# Editing a minibinder against a flatworm RRM domain-containing protein

The target was an RRM domain-containing protein from Platyhelminthes.

Target sequence: MSVTILRIRGLPYSATADDVINFFKDVSIKGGKRGISFPQGPNGRSNGEAFIELENEDELEKAMAHHNEHMGRRYIEVFRSDEAEMKRAMGWQPERNRKEHVARLRGLPYDTDKKDIFTFFSGLDIAPNGIGLLVDHMGRCTGDAYVQFTSAEMLARAKEKHLEKIGHRWSF

Starting minibinder: MKIEIEAFSLEEPSQSESFLSFFRDLKEENGISEENRALVLAFYLAHGGDGELIRKNHKRNFQ

All structures here were generated by a model, and the binding effects were predicted from those structures rather than measured.

## Candidate 1: K2R + I5Q

With K2R + I5Q, the binder was expected to be about as strong as the starting design, which remained the incumbent. Binder I5, in the first strand, had packed against target L105, F120 and F121. In a shifted pose, the polar Q5 instead hydrogen-bonded to the backbone of target E100, while binder R2 paired backbones with target R106. Binder M1 took over L105 and F120, perhaps offsetting the loss.

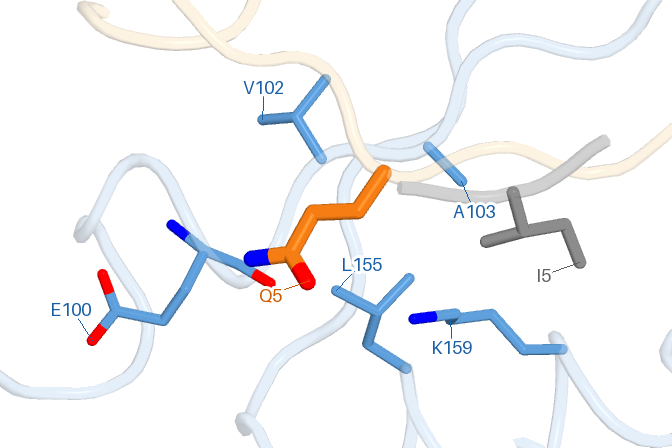
I5Q near target E100, L155 and K159, with poses overlaid, the old side chain gray, the new orange and the target blue. These views use one predicted model apiece and draw its polar contacts as dashes; the text counts only contacts that most of the models share.

## Candidate 2: F43I

F43I gave a better predicted binder and became the incumbent. In the binder's third helix, F43 had rested on target G132, L133 and L134, whereas I43 met G132 and Y146. The pose shifted, bringing binder A46 onto target L134 and binder H47 onto target V135. The smaller hydrophobe may have let the helix settle more comfortably.

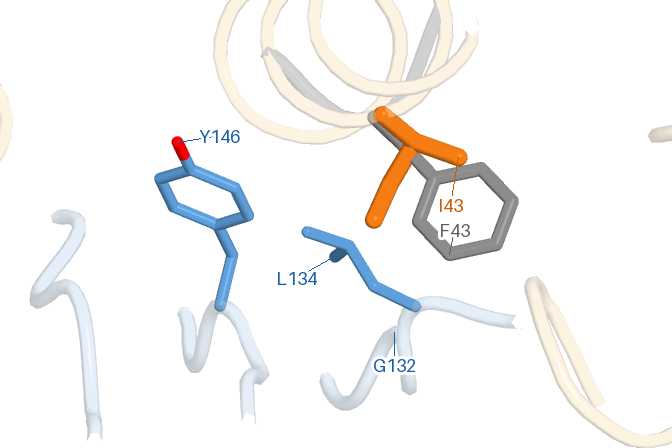
F43I by target G132, L134 and Y146, with poses overlaid.

## Candidate 3: L10E + L53I

Predicted binding hardly moved with L10E + L53I, and neither edit was kept. Binder loop residue L10 had only grazed the target, while L53, in the fourth helix, had packed against target H137. Neither replacement made a lasting contact, suggesting that these peripheral interactions contributed little.

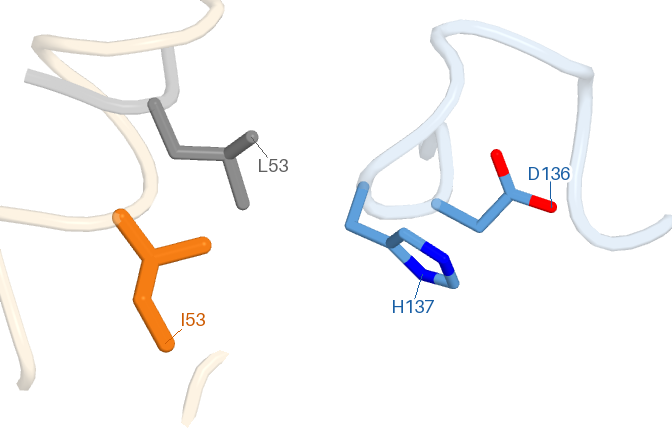
L53I near target D136 and H137.

## Candidate 4: A7F + F8H

A7F + F8H was expected to bind about as well as the incumbent, which stayed. Binder F7 reached target L155, A156 and K159, adding packing that alanine had lacked, without evident benefit. Binder H8 preserved the phenylalanine's backbone hydrogen bond to target V102 and its packing on V102 and Y146.

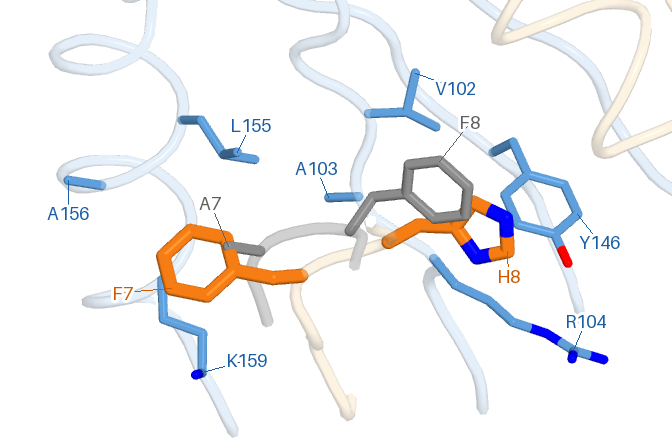
A7F + F8H among target V102, Y146, L155 and K159.

## Candidate 5: I5Q + A7W

The incumbent also remained after I5Q + A7W, an equally good predicted binder. Binder Q5 again traded the hydrophobic patch for the backbone of target E100, and binder W7 packed on E100 too. The pose shifted and binder M1 picked up target L108 and F120, so the N-terminus seemed able to rearrange around a glutamine here.

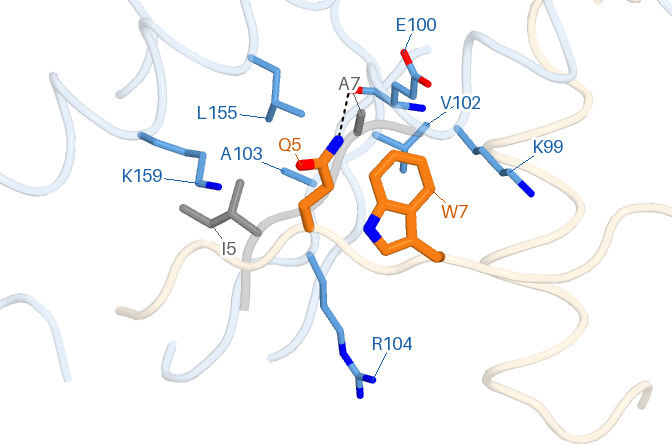
I5Q + A7W near target E100, V102 and L155.

## Candidate 6: F8L + R60K

F8L + R60K was expected to be a stronger binder, and both edits were carried forward. Binder L8 kept the contacts with target V102 and Y146, so an aromatic ring appeared unnecessary. In the fourth helix, binder R60 had hydrogen-bonded to the backbone of target T112. K60 bonded to the backbones of L133 and G139 instead, still lying against V135. Either edit could have supplied the gain.

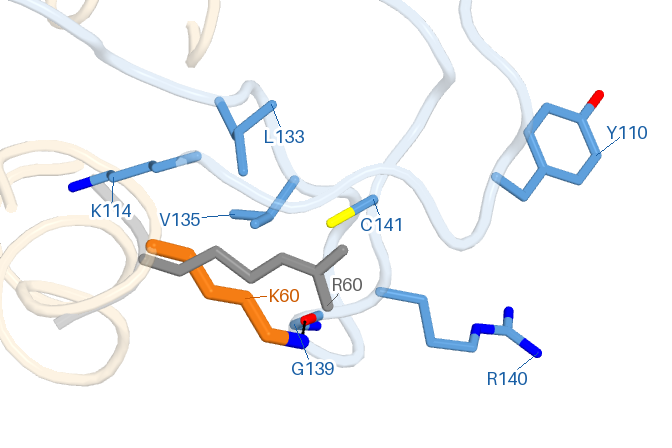
R60K near target L133, V135 and G139.

## Candidate 7: M1D + E12V + I32S + H47Q

M1D + E12V + I32S + H47Q produced a far poorer predicted binder and was dropped. The model could not place it reliably, leaving no new contacts to interpret. Binder M1 had packed on target P109, I32 on target N129, and H47 on target L134 and V135, while binder E12 had no regular partner. Making three packing residues more polar together was a plausible cause.

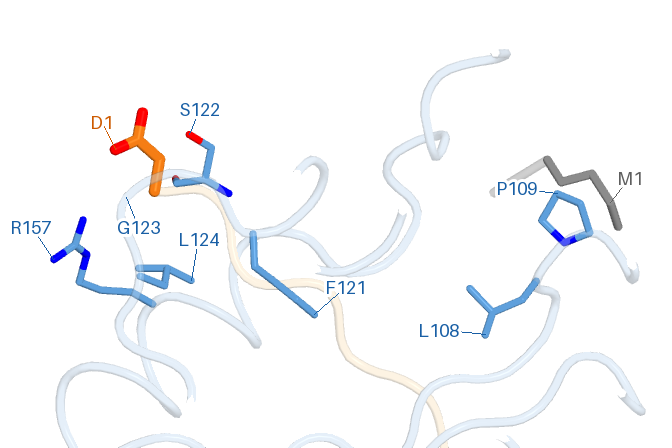
M1D near target L108 and P109, laid onto the earlier design's pose.

## Candidate 8: I3V

On its own, I3V left predicted binding essentially unchanged and was not adopted. Like isoleucine, the N-terminal loop's new valine packed against target L105, L108, F120 and I166 and formed backbone hydrogen bonds with L163 and E164. This hydrophobic pocket apparently accepted either branched side chain.

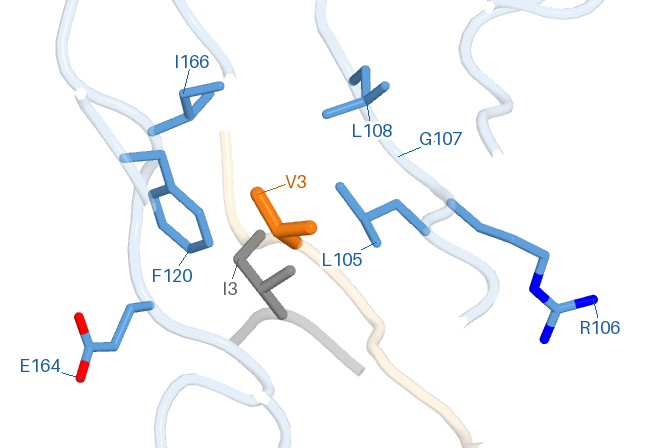
I3V among target L105, L108, F120 and I166.

## Candidate 9: E11L + A46E

A weaker binder was expected from E11L + A46E, so the incumbent stood. Binder position 11 stayed clear of the target. In the third helix, binder E46 kept alanine's packing on target L134 and added a salt bridge to R104 and a hydrogen bond to Y146. Those gains did not explain the decline, although stripping water from a carboxylate beside a hydrophobic surface can cost more than new bonds repay.

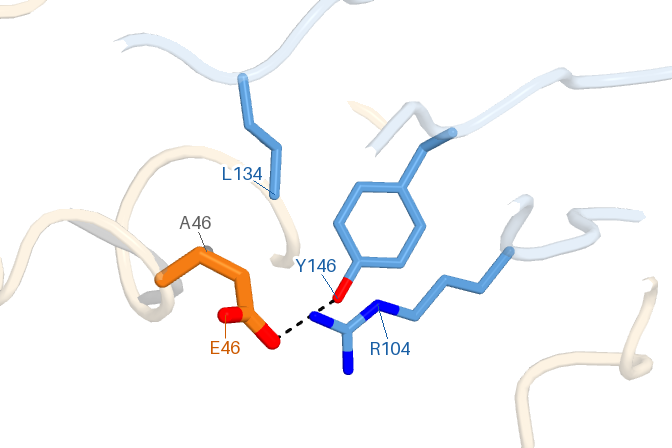
A46E by target R104, L134 and Y146, with poses overlaid.

## Candidate 10: I3V + S14R + N30Y + E35D

I3V + S14R + N30Y + E35D took over as the incumbent, being a better predicted binder. Binder V3 held the same pocket, D35 kept its backbone bond to target Q148, and Y30 made no persistent contact. In the first helix, binder R14 reached where serine had not, forming a salt bridge with target E53 and packing on target M86. That was a possible source of the gain, but it was never tested alone.

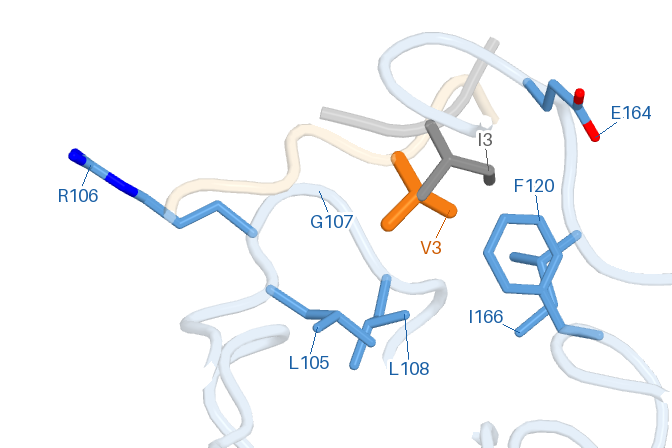
I3V with target L105, L108, F120 and I166.

## Candidate 11: G51P

G51P was a poorer predicted binder and was set aside. Neither residue had a stable target contact from this spot in the binder's fourth helix. Proline restricts the backbone, so the effect may have been indirect: elsewhere, binder L39 lost target V102, and binder E34 lost its salt bridge with target R96.

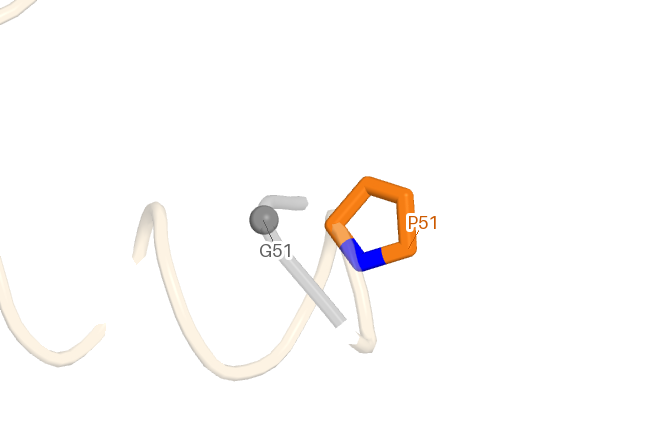
G51P with poses overlaid and no target residue close enough to draw.

## Candidate 12: P13L + D35N + L53Q

P13L + D35N + L53Q was expected to be a much weaker binder and was discarded. Binder position 13 only brushed the target before and after, and N35 retained the bond to target Q148. Binder Q53 exchanged leucine's packing on target V135 and H137 for a hydrogen bond to the V135 backbone. Since L53I had earlier shed its packing harmlessly, these contacts did not readily explain so large a drop.

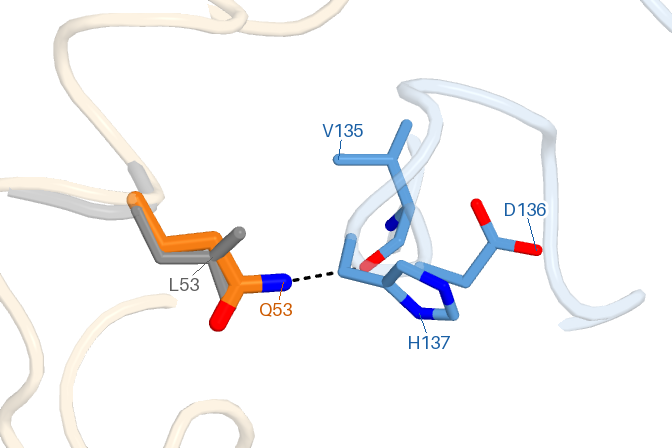
L53Q near target V135, D136 and H137, with poses overlaid.

## Candidate 13: Q15K + L20Q + H58V

Q15K + L20Q + H58V yielded a better predicted binder, the next incumbent. These positions, in the binder's first, second and fourth helices, had little or no target contact before or after. The pose shifted, however, placing binder A7 on target L155, L8 on target R104 and L10 on target V102. Any benefit was probably indirect and could not be assigned to one edit.

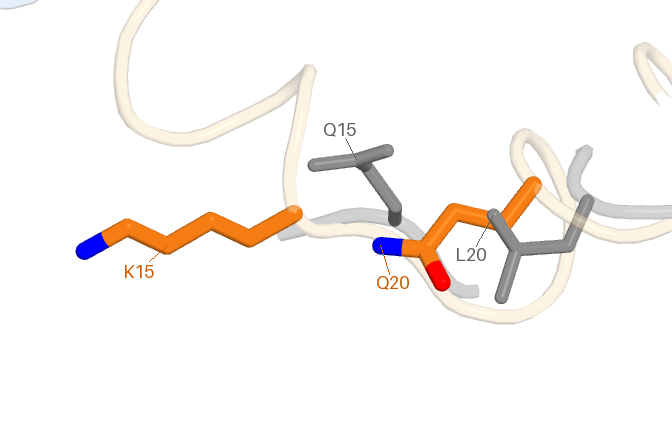
Q15K + L20Q with poses overlaid and no target residue within drawing range.

## Candidate 14: A7P + H47L

The pair A7P + H47L was expected to make a stronger binder and was retained. Binder P7 packed on target L155 and K159 as alanine had, and position 47 still only skimmed target L134. Proline may have stiffened the first strand in a useful shape, but the contacts offered no clear explanation.

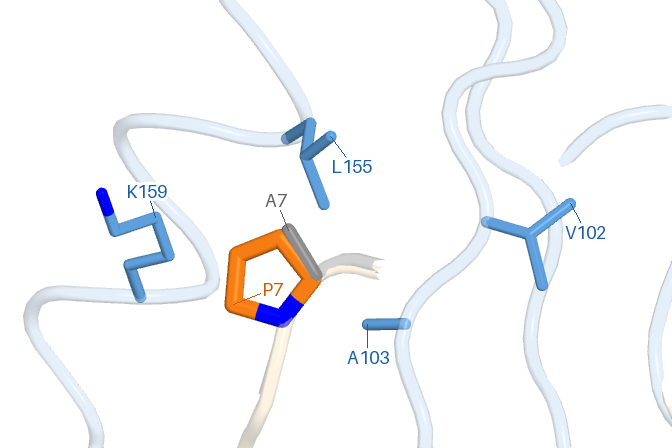
A7P near target V102, L155 and K159.

## Candidate 15: L39G

L39G made a far poorer predicted binder, leaving the incumbent in place. From the third helix, binder L39 had covered target V102, G130, Y146, V147 and Q148, whereas glycine scarcely reached Y146. Removing the side chain probably left a gap against the target's sheet, and glycine may also have loosened the helix.

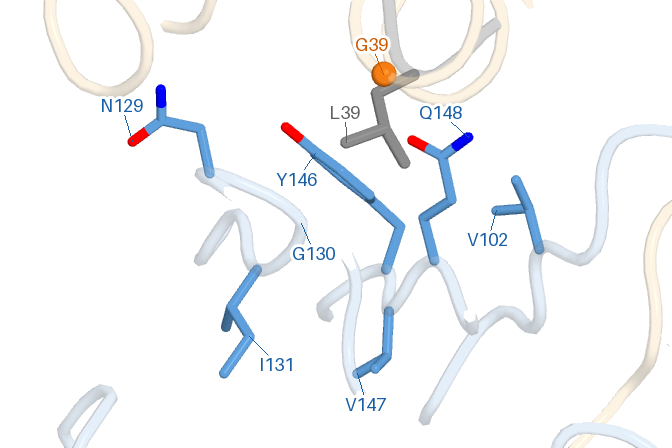
L39G facing target V102, G130, Y146 and Q148.

## Candidate 16: E4Y + A38D

With E4Y + A38D, a stronger binder was expected, and it replaced the incumbent. Binder Y4 kept the strand's backbone pairing with target R106 and extended its packing from H162 to R106 and L163, as suits a broad ring. Binder position 38 remained marginal, while binder E6 gained a salt bridge with target R104. The tyrosine offered the more visible explanation, though the edits were not separated.

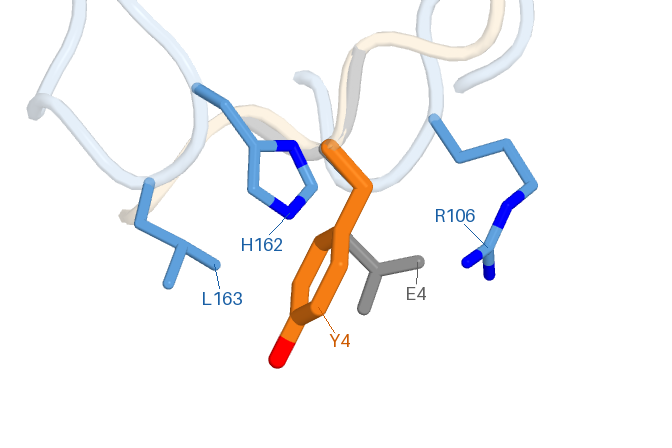
E4Y against target R106, H162 and L163.

## Candidate 17: V3N + L39F

V3N + L39F was rejected as a much poorer predicted binder. Binder N3 gave up the pocket of target L105, L108, F120 and I166 and the backbone bonds to L163 and E164, making only a backbone bond to R106. Binder F39 kept leucine's contacts and added target G132. A polar amide in the hydrophobic pocket was the likelier problem, though crowding by phenylalanine could not be excluded.

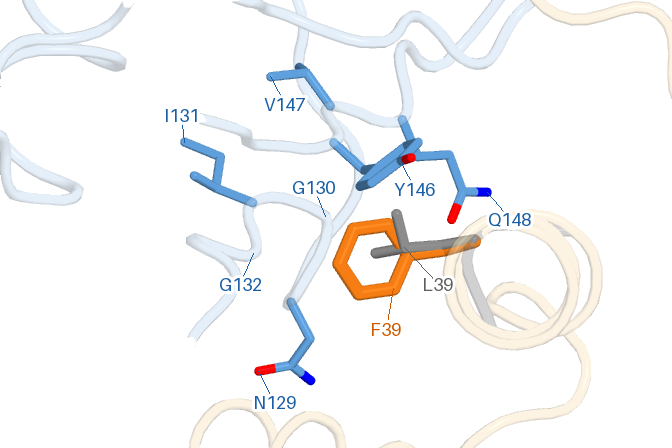
L39F by target G130, G132, Y146 and Q148, with poses overlaid.

## Candidate 18: I5A + L53F

I5A + L53F was expected to be a far weaker binder and was not kept. Binder A5 lost isoleucine's packing on target F120, F121, K161 and H162, and neighboring binder V3 lost target L105. Binder F53 added target V135 to its existing contacts. An underfilled pocket was plausible, with the caveats that F53 came along and that the longer Q5 had been tolerated in shifted poses.

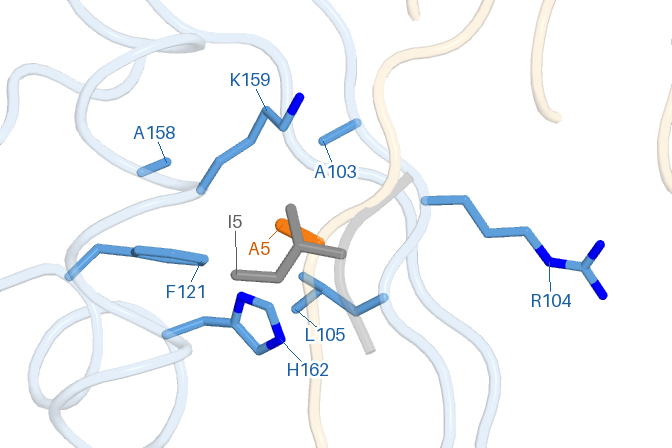
I5A near target L105, F121, K159 and H162.

## The final design

Candidate 16 was the best overall, a far better predicted binder than the start, with a confidently modelled interface.

Final sequence: MKVYIEPLSLEEPRKSESFQSFFRDLKEEYGISEDNRDLVLAIYLALGGDGELIRKNVKKNFQ

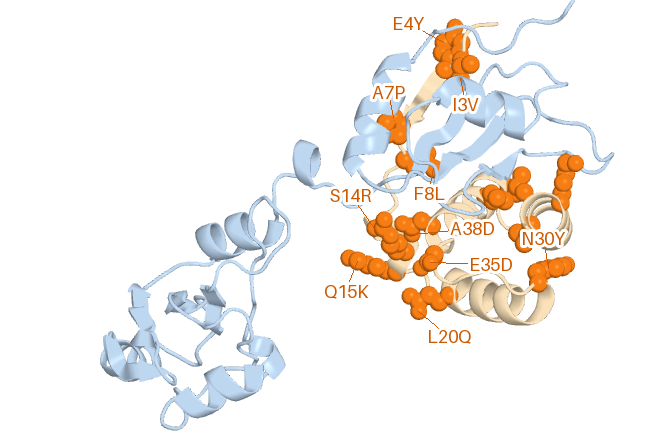
The final complex, with the target pale blue, the binder pale orange and side chains differing from the start as orange spheres.

## What the predictions favored

The predictions favored an extended binder N-terminus making backbone hydrogen bonds to target V102, R104, R106, L163 and E164. Valine or isoleucine at binder position 3 filled the pocket around target L108, F120 and I166, with I5 beside it on target F120 and F121. The best design also had tyrosine at 4 across target R106, H162 and L163, glutamate at 6 paired with target R104, and proline at 7, while position 8 accepted leucine or a ring.

On the target's sheet, the predictions favored moderate hydrophobes from the third helix: leucine at 39, isoleucine over phenylalanine at 43, and alanine at 46. The fourth helix added K60 and N61 along target G132 to V135.

The clearest edits to avoid were glycine at binder position 39 and proline at 51. Asparagine at 3, alanine at 5 and glutamate at 46 were also suspect, though each was tried only in combination.